# Nanobody edits against Nitrogen permease regulator 2

Target, Nitrogen permease regulator 2 from Rhizopus: MEFHGFPRIHSIFYAVFDIIKGTVVKHQVPEGSITPQTHNSSCISETDPQHGKTLIDFEAISEYIIPKKQLYKRLVTLCTNGYKVMGCPVVLNDHERYRHFRNEFRFNLCFVFEQDAETSSYEAVVRKLSRVLEGLEV

Starting nanobody, numbered sequentially along the chain: QVQLQESGGGLVQAGGSLRLSCAASGSIFSKYTMGWYRQAPGKQRELVAVIQDGDTKYADSVKGRFTISRDNAKNTVYLQMDSLRPEDTAVYYCNAEKIEFLPTEYWGQGTQVTVSS

In silico complex, binder last:
């Protein structure tokens, strides 16, 4: 059930660029909503190959979630599999902050809604949360 | 809390071999991605090799010549460097990194590798 201006959030996930595995989901709520929870779980290995079926095909959109080109604080909205994914990808490459020789760190905190949801009310929230994770406040 | 100490650098002739070691202290080793980076004079630091839970990744310039490995019992990561070339000359740094939300990372002090022709 949804009210005008405040659509249901089906999932929240946090994607990062991992140096070995590329773009991965580090955290997701609910668990299993975006990527399978674990391959080490005996429940997954025992029973249904479709257990933990995800809302979207993350691999299909991962390059838009963590883009290769530099994107700074630009809201990204895309639709896939009947869902709308909204996030603001961030790259941290501030020389003063990363004096310890890491060149950059890329991440995106994303929200998943039904495809037809009116999500303009969440744009400011998504941008603000991205700035909080970046270590800046407005 | 995490301290990393590199050893094994030195002067070697082209075509030779060296083995770098990085000893980690503290209660950390299995949760971190461990790696080797290098920095030649006037260049940016670049990835050489990384390892996490048996998964590895190498820079294209060192594939087939360098091997990263780890010994969890000794809290030590190694870089075996074979078929060394003068362009491998650099300071080599050990790195430990864990990402929960933002990266937590530790660096060693570096060890010089010099490859003469």
């Amino acid at each position: 059930m949804e009210f005008h201006g405040f659509p249901r959030i089906h999932s929240i996930f946090y994607a990062v660029f991992d140096i070995i595995k590329g773009t991965v989901v580090k955290h997701q709520v609910p668990e299993g909503s975006i990527t399978p929870q674990t391959h080490n779980s005996s429940c997954i290995s025992e029973t249904d190959p479709q257990h933990g079926k995800t809302l979207i095909d993350f691999e299909a959109i991962s390059e838009y979630i963590i883009p290769k080109k530099q994107l700074y604080k630009r809201l990204v909205t895309l639709c896939t599999n009947g869902y709308k994914v909204m996030g603001c990808p961030v790259v941290l490459n501030d020389h003063e902050r990363y004096r310890h020789f890491r060149n950059e760190f890329r991440f995106n905190l994303c929200f998943v809604f039904e495809q037809d949801a009116e999500t303009s009310s969440y744009e400011a929230v998504v941008r603000k949360l991205s700035r909080v994770l970046e270590g800046l406040e407005v | 809390q995490v301290q990393l100490q590199e050893s094994g650098g030195g002067l070697v002739q082209a075509g030779g071999s060296l083995r770098l070691s990085c000893a980690a202290s503290g209660s950390i080793f299995s949760k971190y991605t461990m790696g080797w980076y290098r920095q030649a004079p006037g260049k940016q630091r670049e990835l050489v090799a990384v390892i996490q839970d048996g998964d590895t990744k190498y820079a294209d310039s060192v594939k087939g010549r360098f091997t990263i490995s780890r010994d969890n019992a000794k809290n030590t990561v190694y870089l075996q460097m074979d078929s060394l070339r003068p362009e491998d000359t650099a300071v080599y740094y050990c790195n430990a990194e864990k990402i929960e939300f933002l990266p937590t990372e530790y660096w060693g002090q570096g060890t010089q590798v010099t490859v003469s022709s």

All structures and outcomes here are computed predictions about the binding interface, not measurements.

## V50Y/I51F/E100N/P103L

In the binder's CDR2, V50 rests against target I19 and I20, while I51 grazes I20. In CDR3, E100 makes a backbone hydrogen bond to target H27, and P103 lies against target F105.

As long as these edits are included, the binder is predicted to fall far short of its parent, the starting design. No reliable binding pose emerges. Tyrosine may be too bulky for valine's place, but the edits cannot be judged separately.

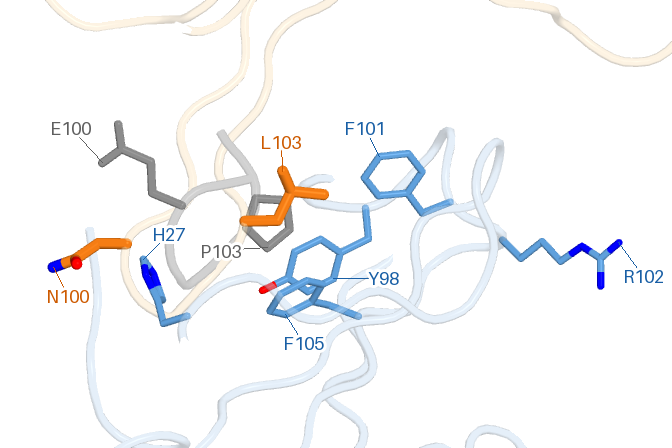
P103L and E100N near target H27 and F105, with old side chains gray, new ones orange and target residues blue. Only one of the repeated predictions is pictured each time, with dashes for its possible hydrogen bonds; the text counts only contacts that most of the models share.

## F101N/E105L

In CDR3, F101 sits against target Y14 and H27 and hydrogen-bonds to Y14 through its backbone. Binder E105 leans on target R102.

For this variant, we'd expect much weaker binding than the parent's. Binder N101 keeps the backbone bond and gains a hydrogen bond to target H27, but loses the ring's packing. Binder L105 contacts target F101 instead of R102. A small polar group is probably a poor substitute for an aromatic surface, though either edit could contribute.

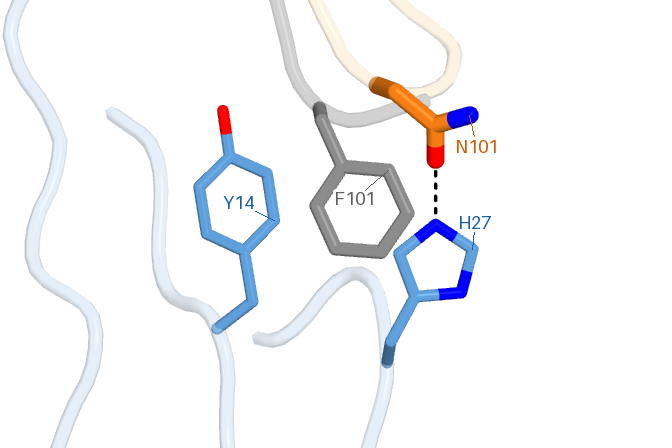
F101N beside target Y14 and H27.

## Q52K/E97F/K98R/I99L

Binder Q52 brushes target I20, E97 forms a salt bridge with target R102, and K98 has no lasting contact. Binder I99 nestles against target V16, K26 and F105, with a backbone bond to K26.

The predicted binding outlook is negative, so the parent stays. The salt bridge disappears, and binder L99 keeps its backbone bond but packs only against target V16. Binder L102 picks up target L136. Leucine branches farther from the backbone than isoleucine and may fit this spot less well.

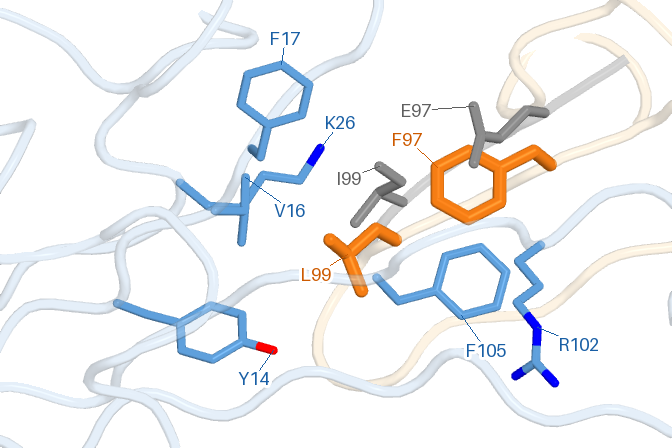
I99L and E97F with target V16, K26, R102 and F105.

## K57A/I99A/P103R/E105K

In CDR2, K57 hydrogen-bonds to the backbone of target I19 and lies along I20. Binder I99 and P103 both touch target F105, and binder E105 meets target R102.

Swap in these edits and the binder ends up far weaker in the prediction, with no dependable pose. The alanines remove a hydrogen-bond donor and much nonpolar surface, while the new lysine could repel target R102. Any of these might matter.

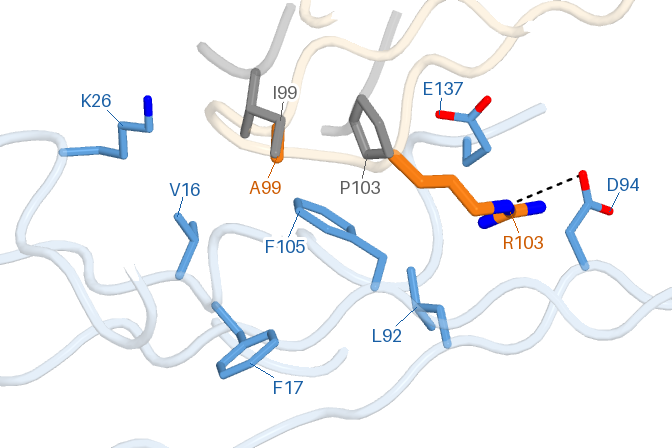
P103R and I99A around target V16, K26, F105 and E137.

## E97P/I99P/F101I/L102N

These edits all fall in CDR3, where E97 pairs with target R102, I99 and F101 make backbone bonds to target K26 and Y14, and L102 covers target F105.

With this set included, the binder is expected to underperform the parent badly, and its placement is uncertain. Proline lacks a backbone NH and restricts the chain's shape, so it may disrupt a loop that binds through its backbone. Aromatic and nonpolar surface is removed too.

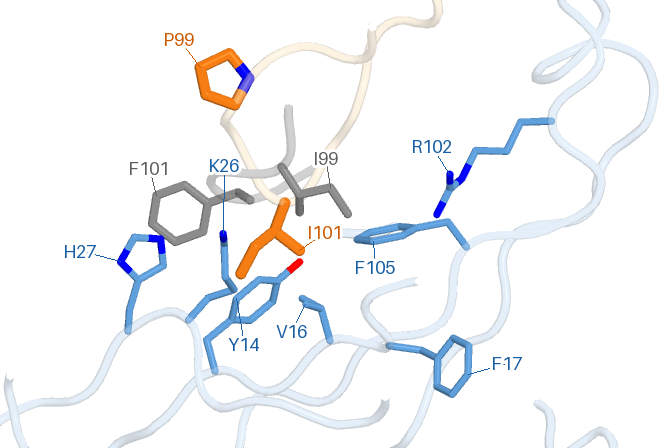
F101I and I99P, laid onto the parent's pose, near target Y14, V16, K26 and H27.

## D55Y/E97S/L102I/P103M

Binder D55 in CDR2 skims target I20 and K21. Binder E97 holds the salt bridge to target R102, while L102 and P103 share target F105.

For this variant, we'd expect stronger binding, and it becomes the parent. Binder I102 reaches the target's helical L136 and E137. Binder M103 packs against target N103 and F105 and makes backbone bonds to R102 and E137. Binder Y37 and E105 also gain hydrogen bonds to target N103.

Replacing proline frees a backbone NH and loosens the loop, which may let methionine's flexible, nonpolar chain settle in. Binder Y55 makes only glancing contact and S97 no steady one, so E97's salt bridge appears dispensable here.

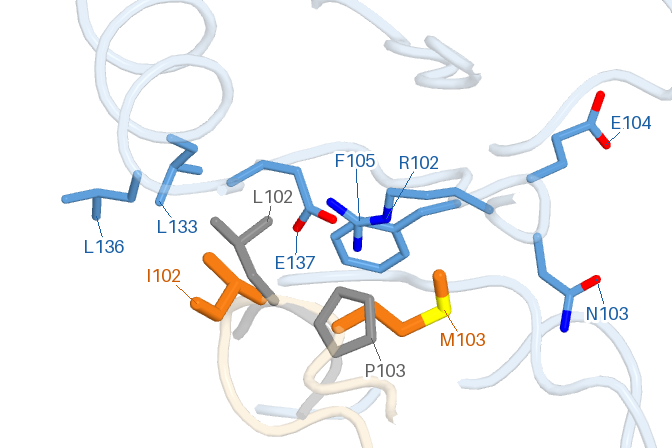
P103M and L102I among target N103, F105, L136 and E137.

## T33Y/Y55I/E100A/F101T

Binder T33 in CDR1 and Y55 in CDR2 lie at the fringe of the target loop carrying I20. Binder E100 and F101 make backbone bonds to target H27 and Y14, with F101's ring against both.

The computed outlook is strongly negative, and no convincing pose appears. Threonine cannot cover the surface that phenylalanine does. This echoes the design containing F101N, although other edits again cloud the cause.

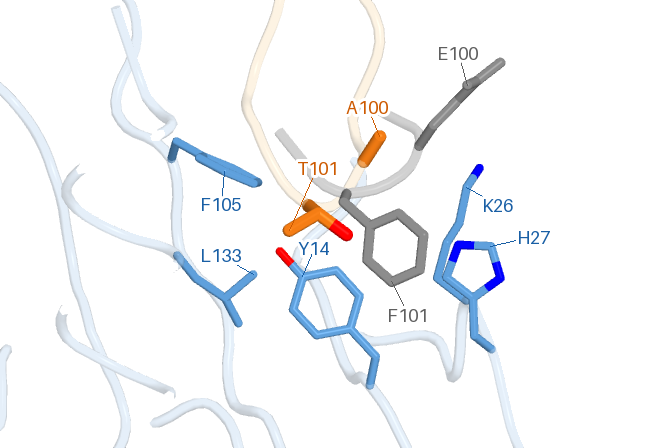
F101T and E100A, laid onto the parent's pose, near target Y14, K26 and H27.

## F101L/M103G

Binder F101 packs against target Y14 and H27. Binder M103 covers target N103 and F105, with backbone bonds to R102 and E137.

Swap in this pair and predicted binding ends up much weaker, without a trustworthy pose. Leucine is nonpolar but lacks a flat ring, and glycine removes a side chain while making the loop floppier. Either could undermine the CDR3 fit.

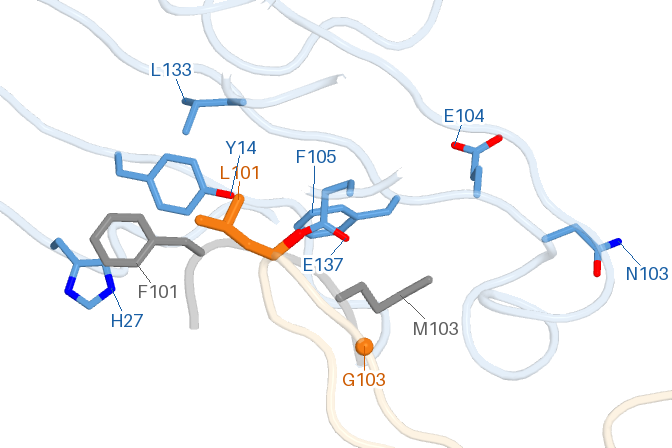
F101L and M103G with target Y14, H27, N103 and F105.

## I99V/E100K

In this parent, binder I99 touches target V16 and F105 and makes a backbone bond to K26. Binder E100 does likewise with its backbone at target H27.

With I99V/E100K included, the binder is predicted to track the parent closely, and the edits are not carried forward. Both backbone bonds survive, and binder V99 packs against target K26 and F105. Valine keeps isoleucine's branching next to the backbone. The charge reversal is probably tolerated because binder position 100 makes its contact through the main chain.

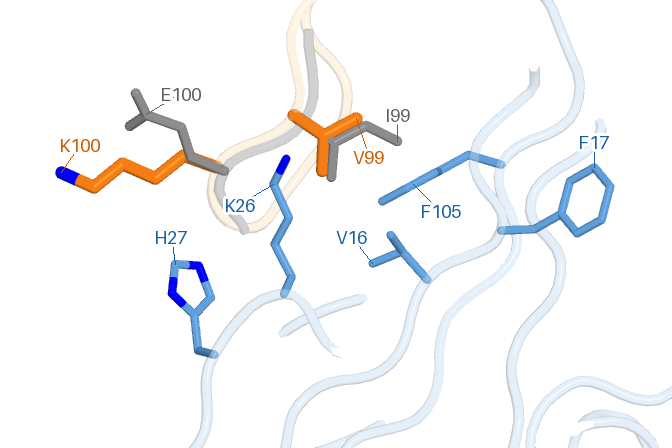
I99V and E100K beside target V16, K26, H27 and F105.

## F101W/E105Y

Binder F101 lies against target Y14 and H27. In this parent, binder E105 forms a salt bridge with target R102 and hydrogen-bonds to N103.

For this variant, we'd expect tighter binding, and it becomes the parent. Binder W101 keeps the same partners with a larger ring system. Binder Y105 hydrogen-bonds to target H100 and packs against H100, R102 and N103. Binder N95 and W107 now bond to target N103, while binder Y37 lets go of it and M103 loses its backbone bond to target R102.

Broader aromatic surfaces plausibly outweigh the lost salt bridge, though the two edits' shares are unknown.

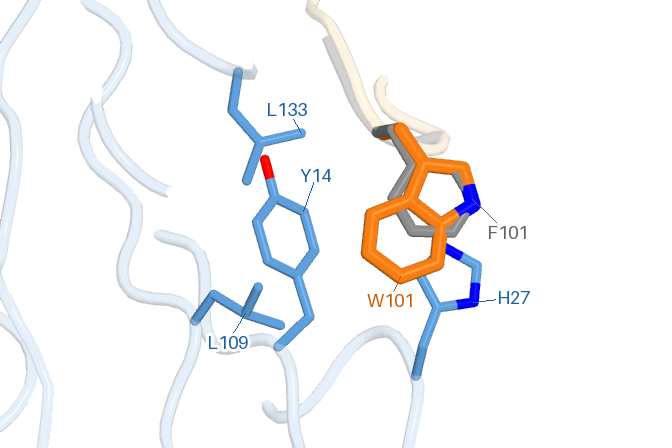
F101W near target Y14, H27, L109 and L133.

## Y55I/K57R/N95Q/S97G

In CDR2, Y55 grazes target I20 and K57 bonds to the backbone of target I19. In CDR3, N95 hydrogen-bonds to target N103, which binder S97 only brushes.

The predicted outlook is negative, and the parent is kept. Binder I55 gains packing against target I20 and R57 preserves the bond, but Q95 loses its hydrogen bond. Binder I99 also slips off target K26, and Y105 off target H100. Glutamine's extra length or glycine's flexibility may unsettle CDR3.

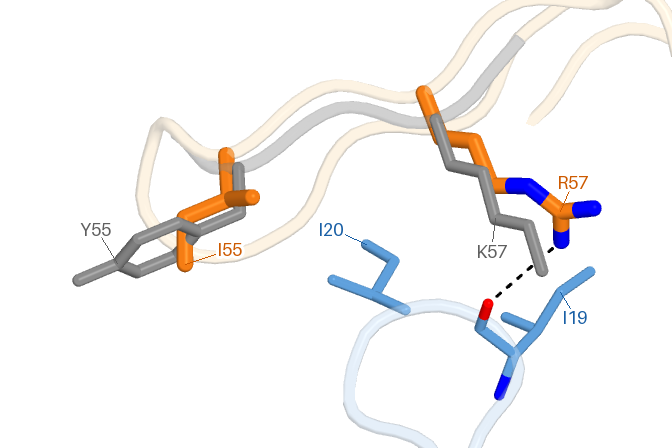
K57R and Y55I next to target I19 and I20.

## W101F/M103P/T104I/Y105E

Binder W101 covers target Y14 and H27, M103 meets target N103, F105 and E137, and Y105 lies along target H100, R102 and N103. Binder T104 has no steady partner.

Swap in these edits, three of them reversions, and the binder is predicted to be far weaker. Binder F101 keeps its partners, but P103 touches only target F105 and E105 only target N103. Binder N95 loses its bond and I99 leaves target V16. The smaller side chains and stiffer backbone probably give up much of the earlier fit.

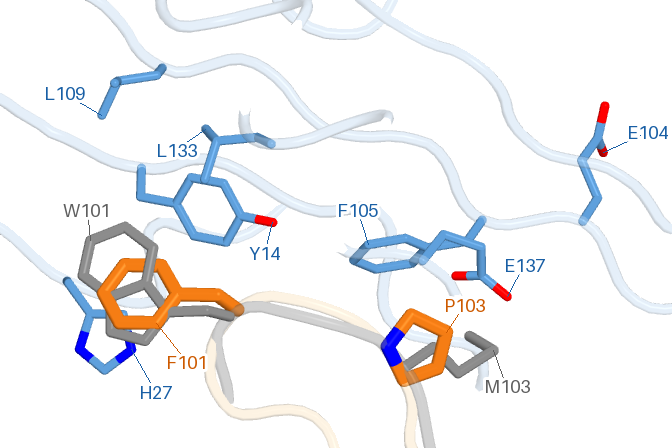
W101F and M103P with target Y14, H27, F105 and E137.

## Q52M/K57L/I102L/M103F

Binder Q52 skims target I20, and K57 bonds to the backbone of target I19. Binder I102 rests on target L136 and E137, while M103 covers target N103 and F105.

As long as this set is included, the binder is expected to trail the parent by a wide margin, with no well-defined pose. Leucine cannot donate lysine's side-chain hydrogen bond, and a rigid ring may not fit where methionine bends.

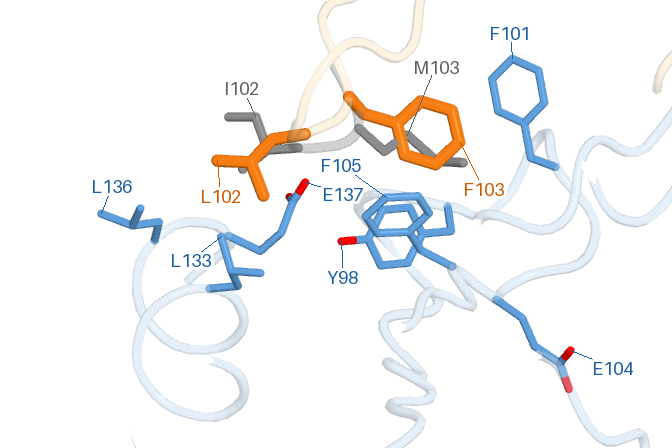
M103F and I102L around target F105, L136 and E137.

## K31L/W101F/I102L/M103P

Binder K31 in CDR1 has no lasting contact. The other edits restore starting residues in CDR3, where W101 meets target Y14 and H27, I102 meets L136 and E137, and M103 meets N103, F105 and E137.

For this variant, we'd expect much weaker binding than the parent's. Binder L102 adds target F105 and binder R45 gains a backbone bond to target H100, but P103 retains only target F105. Binder N95 and Y105 lose their hydrogen bonds, and I99 leaves target V16. Keeping Y105 is not enough, which suggests that it depends on the preceding loop residues.

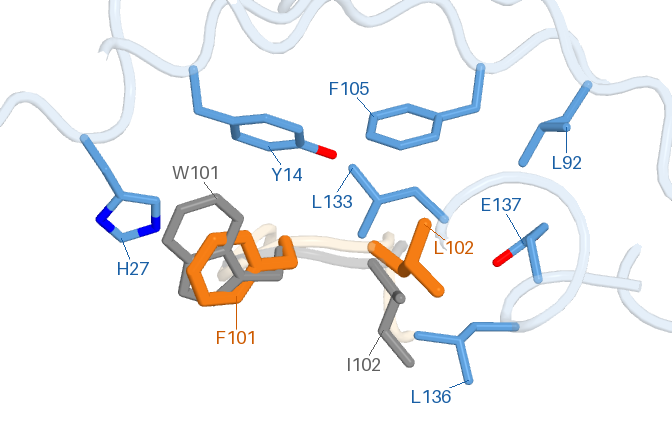
I102L and W101F near target Y14, H27, L136 and E137.

## K57I/Y105H

Binder K57 bonds to the backbone of target I19. Binder Y105 packs along target H100, R102 and N103 and hydrogen-bonds to H100.

The computed outlook is strongly negative. Binder I57 touches target I20 but cannot make the bond, and H105 merely grazes target R97 and Y98. Binder L47 and V50 lose target I19, and N95 loses target N103. Weakening two separate anchors may let the whole nanobody shift.

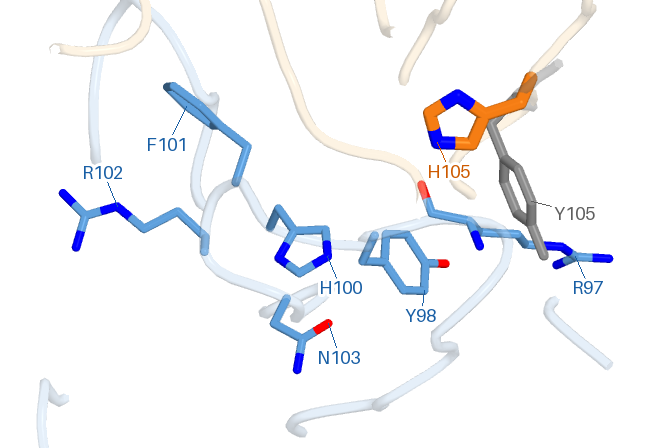
Y105H with target R97, Y98, H100, R102 and N103.

## What the predictions favor

The best design carries D55Y/E97S/F101W/L102I/P103M/E105Y. It is predicted to bind far better than the start, with moderate confidence in its interface.

Final sequence: QVQLQESGGGLVQAGGSLRLSCAASGSIFSKYTMGWYRQAPGKQRELVAVIQDGYTKYADSVKGRFTISRDNAKNTVYLQMDSLRPEDTAVYYCNASKIEWIMTYYWGQGTQVTVSS

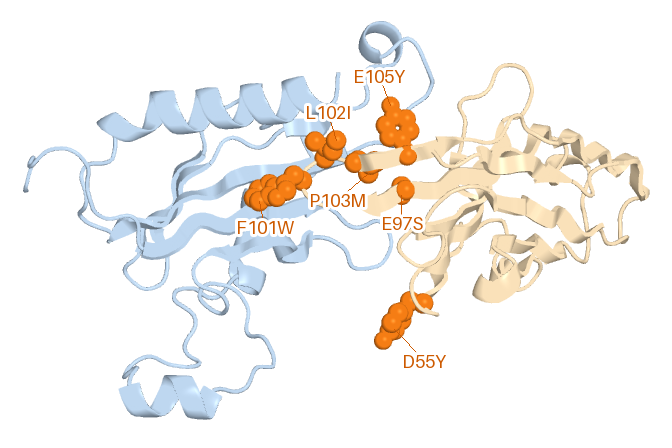
The final complex, with the target pale blue, the binder pale orange and side chains that differ from the start as orange spheres.

Edits always come in groups, so preferences at single positions are inferences. CDR3 carries most of the interface, and the backbone of binder positions 99 to 101 bonds to target K26, H27 and Y14. The predictions favor isoleucine or valine at 99 and a large aromatic, ideally tryptophan, at 101, while 100 accepts either charge.

Farther along the binder, they favor I102 against target L136 and E137, flexible M103 over target N103 and F105, and Y105 along target H100, R102 and N103. Binder N95 and W107 supply hydrogen bonds to target N103. Outside CDR3, binder R45 and W107 contact target F101, binder L47 and V50 cover target I19, and binder K57 donates a hydrogen bond to I19's backbone.

The predictions argue against nonaromatic residues at binder 101, nonpolar ones at 57, alanine or proline at 99, and proline, glycine or a bulky ring at 103. Salt bridges to target R102 appear expendable when close packing and hydrogen bonds take their place.